The target is transposase IS116 from Actinomycetes.

Target sequence: MIRTLVRRTAPALLARPGIGIHSAAQLLMTAGGNPERLRNDAAFAALCGVSPVQASSGQTHRHRLSRGGDRAANNALWTIANNRMIHDTRTREFAARRKTTGDSRNDTLRVLKRYIARETFGLIRDALRHENALDTAA

Starting nanobody, numbered sequentially along the chain: QVKLEESGGGLVQAGGSLRLSCAASGSTSNIWIMGWFRQAPGKEREFVADILVFLDTTYYADSVKGRFTIYRDNYKNTVYLQMNSLKPEDTAVYYCNARDDKTDEEYWGQGTQVTVSS

Predicted complex (target, then binder):
């Protein structure tokens, strides 16, 4: 059920390394609930909690994100990054180079989540615009 | 400190081509993304294209997709913007931009004018 919906809505997203059905679904749900945060890549990064400066509500980092979607979006990015650290040759090479400059695994994961947020931003925006266009035309 | 030097702007007729260059120098080891923005008179600066330095993944504004190509050469720290099928609405000052992944600092070039005549 969710598998079919994600494949129809965002096939380009699923084609990216380490992005499975559940990670894609989570990113799409988070973005769909926060359309203003798709105005540019920096807003999307902040929505996913991977910006150096996040929007504040005066609470913890989890409470600076929209409820239910934003923490899950951050976890989806972590899942993709971790998968790539294990399975993707370019990501392993990138991590090896950052280790030689003193970065910890957590430093590298933080950077990778930002890369993946930037990578997926356009694909998610396009998927949601296409979905809106189909709804309007119907 | 990172310095960005743009070149390659100029006057060209509609349908023509230009290639912009941006050379980065200084403390460039943590630059993770380089790209181009443009600003036409009386308009806000807008994103054109960028490239993730280590992954060579490219992104384009919808208005330039299929016409512009961003790429890096073998001597890393230089990015190019190949602009084909130029239109008068592409007329703008084009700015190179780079971002550091540790400090989150942005660096900007001084801009190069691109003018597309009909």
């Amino acid at each position: 059920m969710i598998r079919t919906l994600v494949r129809r809505t965002a096939p380009a997203l699923l084609a990216r390394p380490g992005i499975g059905i559940h990670s894609a679904a989570q990113l799409l749900m988070t973005a769909g609930g926060n359309p203003e945060r798709l105005r540019n890549d920096a807003a999307f990064a902040a929505l996913c909690g991977v910006s150096p400066v996040q929007a504040s509500s005066g609470q913890t980092h989890r409470h600076r994100l929209s409820r239910g979607g934003d923490r899950a979006a951050n976890n989806a990015l972590w899942t993709i990054a971790n998968n790539r650290m294990i399975h993707d040759t370019r990501t392993r090479e990138f991590a090896a180079r950052r280790k030689t400059t003193g970065d910890s695994r957590n430093d590298t994961l933080r950077v990778l989540k930002r890369y993946i947020a930037r990578e997926t931003f356009g694909l998610i925006r396009d998927a949601l615009r296409h979905e809106n266009a189909l709804d309007t035309a119907a | 400190q990172v310095k960005l030097e743009e070149s390659g702007g100029g006057l060209v007729q509609a349908g023509g081509s230009l290639r912009l260059s941006c050379a980065a120098s200084g403390s460039t080891s943590n630059i993770w993304i380089m790209g181009w923005f443009r600003q036409a008179p009386g308009k806000e600066r807008e994103f054109v294209a960028d490239i993730l330095v280590f992954l060579d993944t490219t992104y384009y504004a919808d208005s330039v997709k299929g016409r512009f190509t961003i790429y890096r050469d073998n001597y890393k720290n230089t990015v190019y913007l190949q602009m084909n099928s130029l239109k008068p609405e592409d007329t703008a000052v084009y700015y190179c931009n780079a971002r550091d992944d540790k400090t989150d600092e942005e660096y900007w070039g001084q801009g190069t004018q691109v003018t597309v005549s009909s």

All structures and effects on binding described here come from computed models of the complex, not from measurements.

The first mutant, R99S, is strongly disfavored by the calculation relative to the starting design, which serves as the initial reference. R99, in the binder's CDR3, only grazes target D41, yet with serine there the nanobody cannot be placed reliably on the target. So faint a contact hardly explains the result, although a positive charge near D41 may matter.

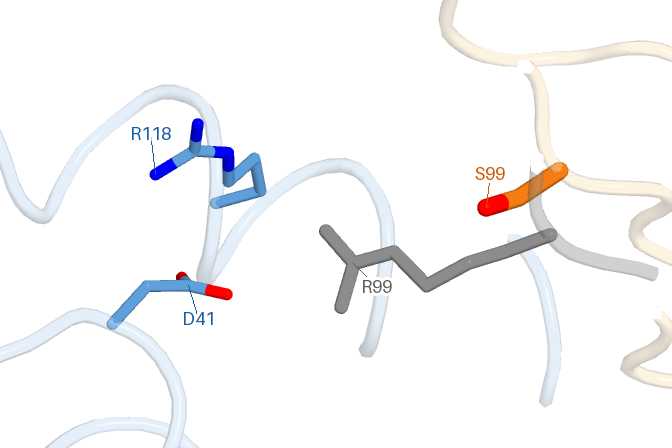
R99S near target D41 and R118, with the old side chain in gray, the new one in orange and target residues in blue. In every panel, a dashed line is a polar contact in that particular model; the text follows the consensus of the predictions, so the two can differ.

R99E/D101S also ranks far lower and yields no dependable model of the complex. In the reference, binder D101 forms a salt bridge with target R98, lies against V111 and makes a backbone hydrogen bond to R114. Serine removes that charge, while glutamate at binder position 99 may be repelled by target D41. The two effects cannot be separated.

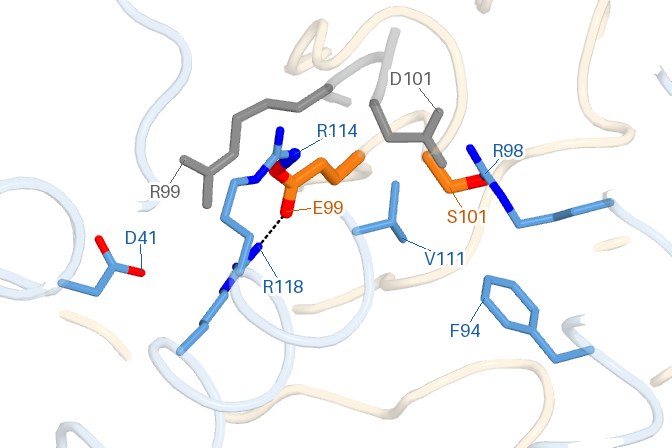
R99E/D101S with target D41, R98, V111 and R114.

I33L, in CDR1, is computed to be neutral, and the reference is unchanged. Isoleucine rests against target R118, whereas leucine scarcely reaches it. Elsewhere, binder D101 gains a hydrogen bond and packing with target Y115, while binder L55 loses its contacts with target R90 and Y115. These gains and losses may roughly cancel.

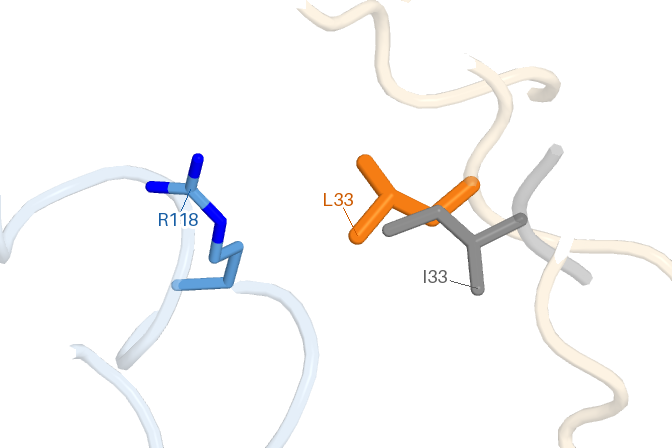
I33L beside target R118.

N30Y/Y59Q is predicted to improve binding and becomes the reference. In CDR1, N30 only brushes target R98, but tyrosine packs against it and hydrogen-bonds to target T101. In CDR2, glutamine preserves the packing of Y59 against target R118 and adds hydrogen bonds to that arginine and to the backbone of R118 and E119. A flexible amide may suit this polar patch better than a ring does, though either edit could account for the gain.

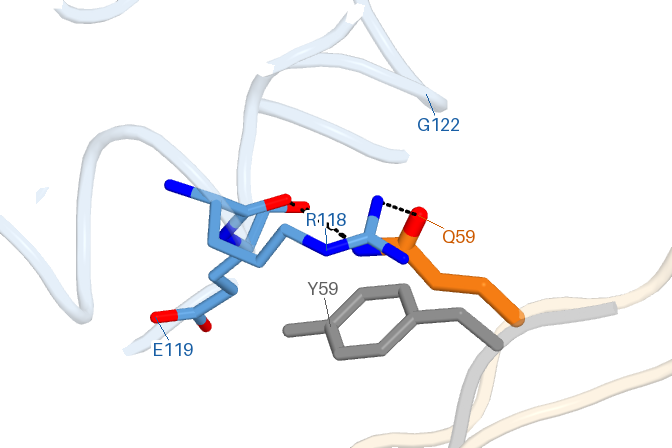
Y59Q with target R118, E119 and G122.

The calculation strongly disfavors L55V/D56G, for which no reliable binding mode emerges. Both CDR2 residues engage target R90 in the reference, L55 through a backbone hydrogen bond and D56 through a salt bridge. Valine shortens the hydrophobic side chain, and glycine removes the charge and loosens the backbone, so either could unsettle the loop.

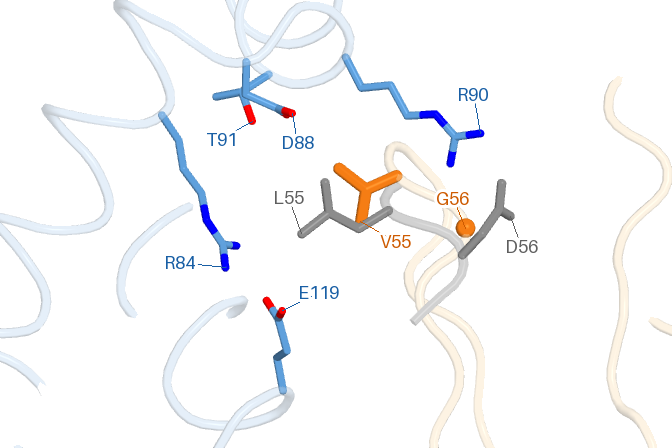
L55V/D56G with target D88, R90, T91 and E119.

L55F ranks higher and is carried forward. Phenylalanine keeps the backbone hydrogen bond that leucine makes to target R90 and adds packing against R90, F94, L112 and Y115. Its neighbor, binder F54, trades contact with target Y115 for E93. Because the edit stands alone, the gain belongs to it, probably because the larger aromatic ring fills this mostly hydrophobic patch more completely.

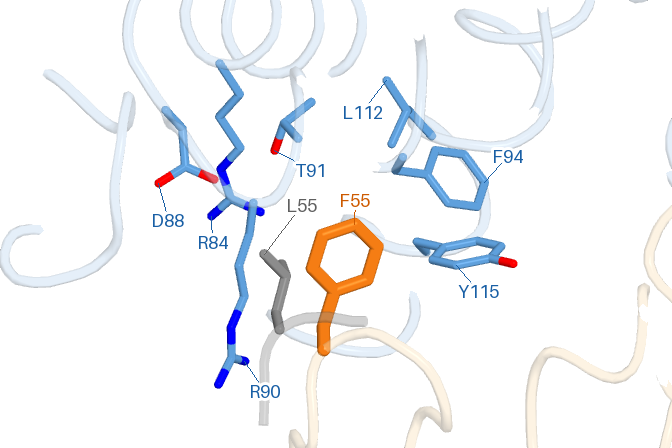
L55F among target R90, F94, L112 and Y115.

D101Y/K102S is predicted to impair binding severely. Tyrosine lies against target V111 and R114, but the salt bridges from binder D101 to target R98 and from binder K102 to target D103 disappear, and serine finds no lasting partner. Binder Y30 also loses its hold on target R98 and T101. The bulk of the new ring or the loss of the lysine may be responsible, but this mutant cannot distinguish them.

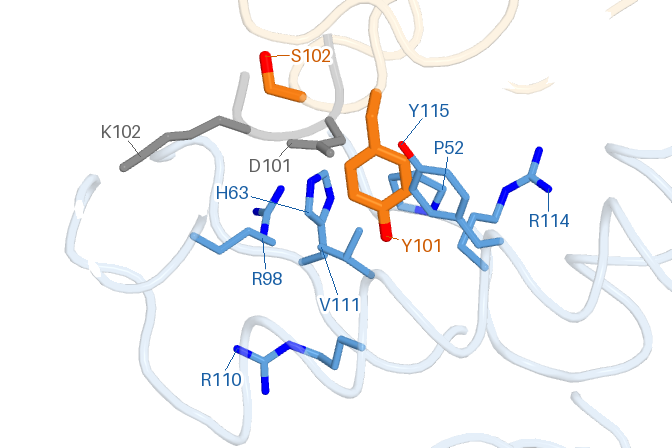
D101Y/K102S with target R98, V111, R114 and Y115.

Y30L/F54K is computed to be highly unfavorable. Leucine retains none of the contacts that Y30 makes with target R98 and T101. In CDR2, the ring of F54 sits against target R90, E93, F94 and R97, whereas lysine gives up this packing and brings a positive charge close to R97. Lost packing and repulsion are plausible causes, although F54K is not tested alone.

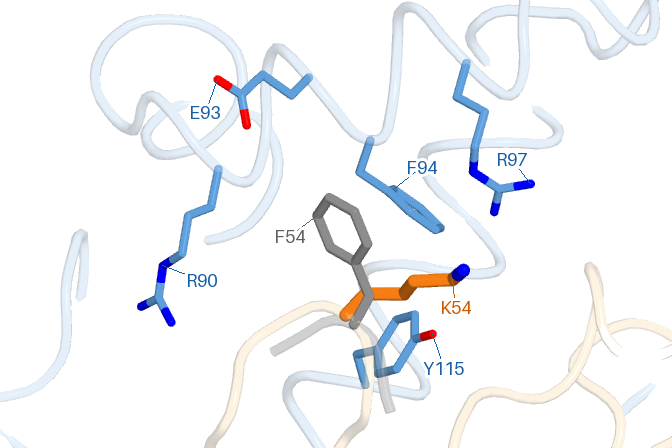
F54K with target R90, E93, F94 and R97.

F55Q/Q59H ranks lower than the reference. Glutamine at binder position 55 keeps the backbone hydrogen bond to target R90 and adds a hydrogen bond to E119, but the ring's packing against R90, F94, L112 and Y115 is gone. Histidine at binder position 59 still engages target R118, though it loses a hydrogen bond to the G122 backbone. The new polar contacts seem a poor exchange for buried hydrophobic surface, but both edits may contribute.

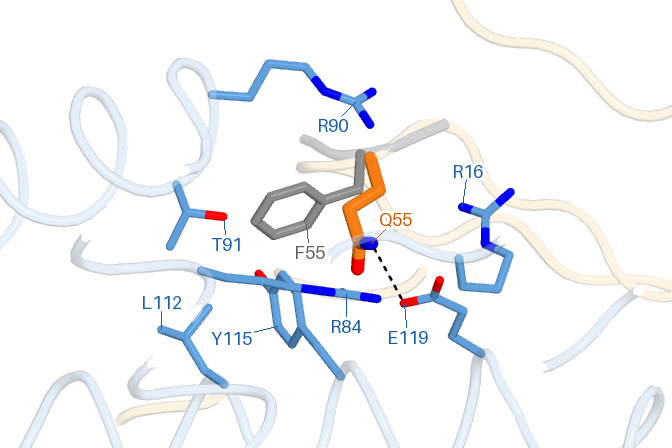
F55Q with target R90, L112, Y115 and E119.

The single edit F55I is likewise disfavored by the calculation. Isoleucine leans on target E119 instead of the patch around F94, L112 and Y115, and the backbone hydrogen bond to R90 is lost. Hydrophobicity alone thus appears insufficient here, since a β-branched side chain lacks the reach and flat face of phenylalanine.

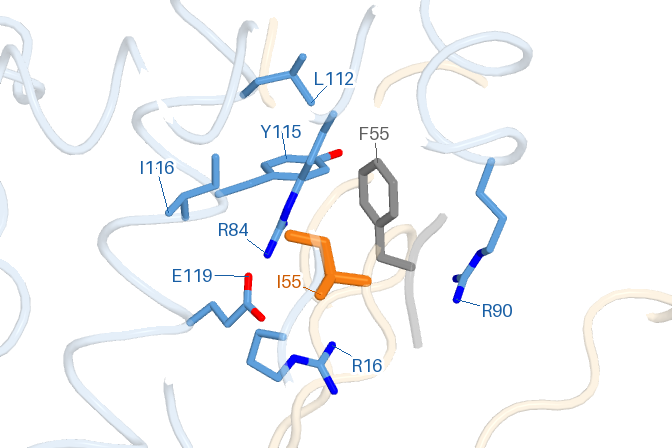
F55I with target R90, L112, Y115 and E119.

For I33P/D56E, the prediction is impaired binding. Proline makes only marginal contact with target R118, where isoleucine packs, and glutamate fails to reproduce the salt bridge from binder D56 to target R90 despite carrying the same charge. Binder W32 also shifts from target R114 and R118 toward F94, which suggests that the adjacent proline reshapes CDR1. Neither edit is retained.

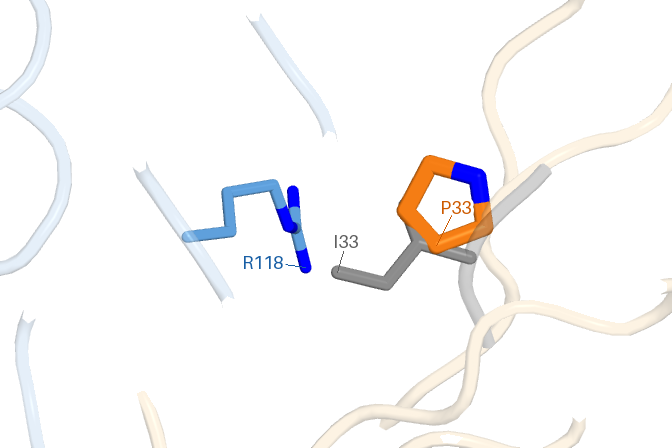
I33P beside target R118.

Y30S/D101L is favored by the calculation and becomes the new reference. Serine gives up the tyrosine's contacts with target R98 and T101. Leucine forfeits the aspartate's salt bridge to target R98, but extends its packing from V111 to R114 and Y115 and makes a backbone hydrogen bond to R114. Elsewhere, the backbone hydrogen bond to target R90 passes from binder F55 to F54, and binder D56 and D62 lose their salt bridges. A gain despite these losses suggests that an aliphatic side chain fits well beside target V111 and that the R98 contacts are dispensable, although neither edit is isolated.

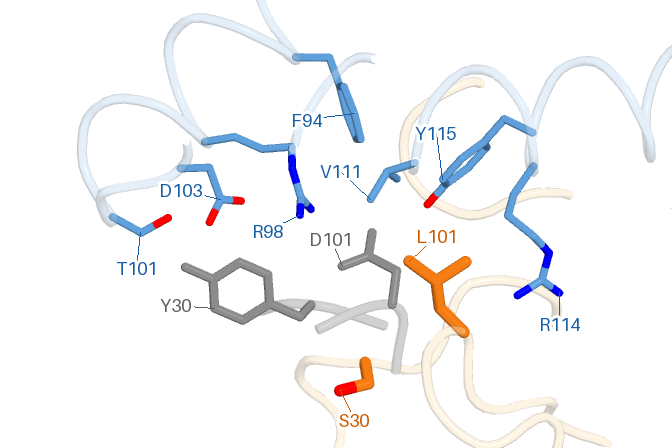
Y30S/D101L with target R98, T101, V111, R114 and Y115.

W32Y/E105A ranks far lower. Tryptophan in CDR1 spans target R114, Y115 and R118, whereas tyrosine reaches only R114 and Y115, and binder Q59 loses its hydrogen bond to R118 as well. Binder position 105 has no persistent target contact before or after the edit. Reduced coverage of target R118 is the more visible explanation, but an indirect effect of E105A remains possible.

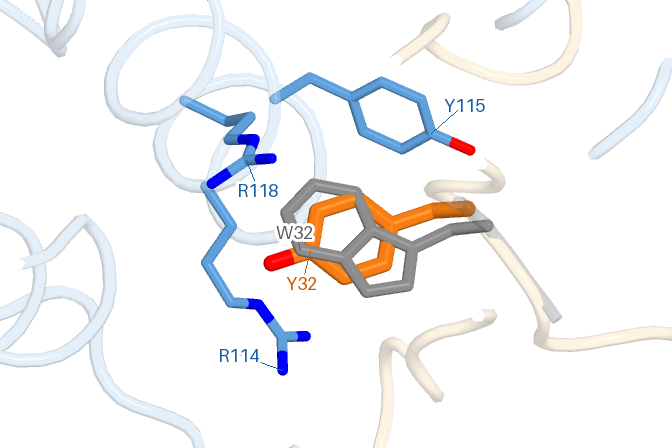
W32Y with target R114, Y115 and R118.

W32Y/R99E is computed to be very unfavorable too, and the nanobody's position on the target becomes uncertain. In the current reference, binder R99 forms a salt bridge with target D41 while lying near the like charge of R118. Glutamate would set an acid against D41, possibly compounding the effect of the smaller ring at binder position 32. Every mutant that removes the positive charge at position 99 lacks a reliable model.

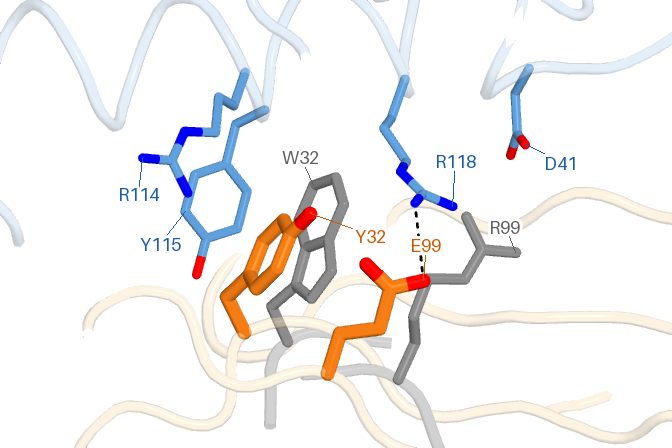
W32Y/R99E with target D41, R114, Y115 and R118.

W32I/T57E is predicted to impair binding greatly. Isoleucine contacts target F94 in place of the R114, Y115 and R118 surface that tryptophan covers. Binder T57 barely reaches target R16, while glutamate forms salt bridges with R16 and R90 but approaches the acidic E119. Binder F55 also loses contact with target L112, and binder Q59 and L101 lose hydrogen bonds. All the mutants lacking W32 fare badly, which points to a need for its broad indole ring, though each carries a second edit.

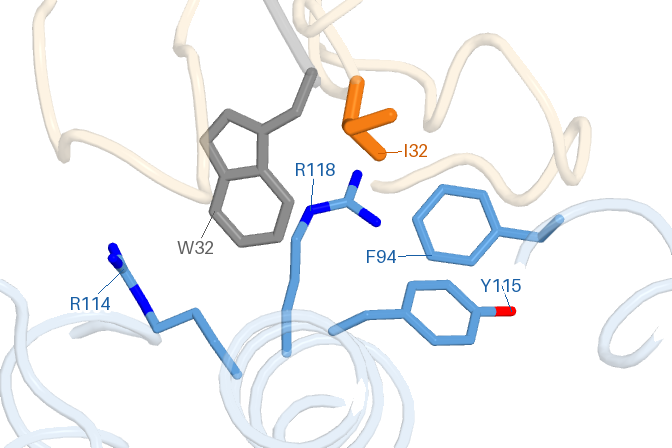
W32I with target F94, R114, Y115 and R118.

The calculation strongly disfavors L52F. This CDR2 leucine touches target Y115 and R118 only lightly, yet phenylalanine leaves no trustworthy model of the complex. There are thus no new contacts to interpret, but the site may be too confined for a ring. A light contact need not mean there is room to fill.

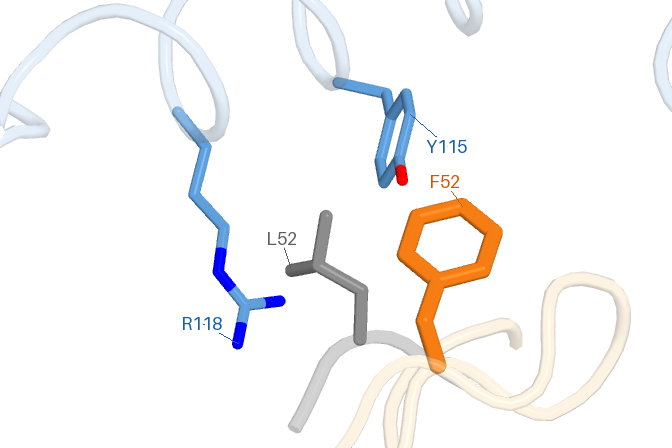
L52F with target Y115 and R118.

Q59D/R99K is predicted to improve binding, and both edits are kept. Where glutamine hydrogen-bonds to target R118, aspartate packs against it and forms salt bridges with R118 and R125, despite the nearby acidic D126. Lysine preserves the salt bridge to target D41 without the arginine's close approach to R118. Binder L52 now rests against target Y115, and binder D62 regains its salt bridge with target R129. Both edits plausibly improve the charge match around R118, and their shares are unresolved.

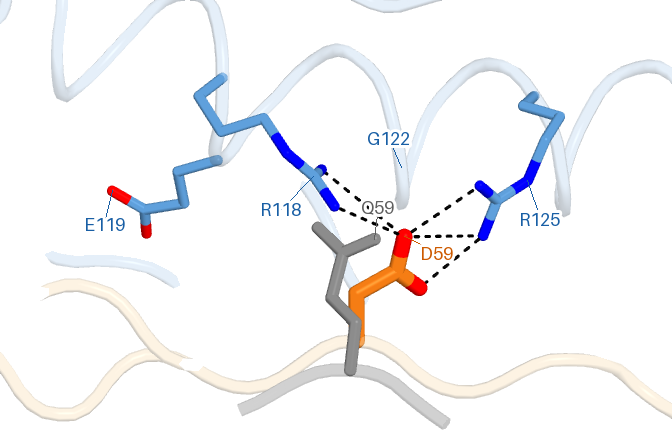
Q59D with target R118, E119, G122 and R125.

This last mutant is the best design overall and ranks far higher than the starting nanobody, with a confidently predicted interface. It carries N30S/L55F/Y59D/R99K/D101L.

Final sequence: QVKLEESGGGLVQAGGSLRLSCAASGSTSSIWIMGWFRQAPGKEREFVADILVFFDTTDYADSVKGRFTIYRDNYKNTVYLQMNSLKPEDTAVYYCNAKDLKTDEEYWGQGTQVTVSS

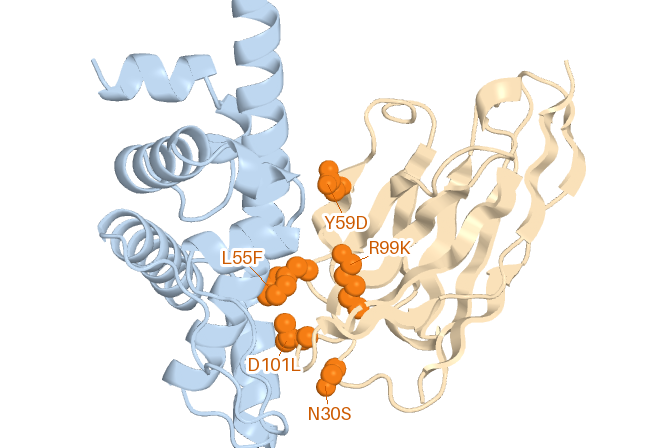
The final complex, with the target in pale blue, the binder in pale orange and side chains that differ from the start as orange spheres.

Against this target, the predictions favor a binder with a hydrophobic center bordered by complementary charges. The center calls for tryptophan at binder position 32, across target R114, Y115 and R118, and for phenylalanines at positions 54 and 55, around target R90 and F94. Binder F55, which also reaches target L112 and Y115, has the clearest support from single edits. Medium-sized aliphatic side chains complete this surface, with binder I33 and L52 against target R118 and binder L101 against target V111 and R114. At the border, the models favor acids at binder positions 50, 59 and 62, facing target R118, R125 and R129, and a positive residue at position 99, lysine in the best design, facing target D41.

The predictions argue against a ring at binder position 52 and against β-branched or polar residues at 55. They also disfavor losing the positive charge at 99 and, on the weaker evidence of paired edits, a smaller side chain at 32, proline at 33, lysine at 54, replacing D56, or combining tyrosine at 101 with the loss of K102. New salt bridges and hydrogen bonds appear to help only when the central aromatic packing is preserved.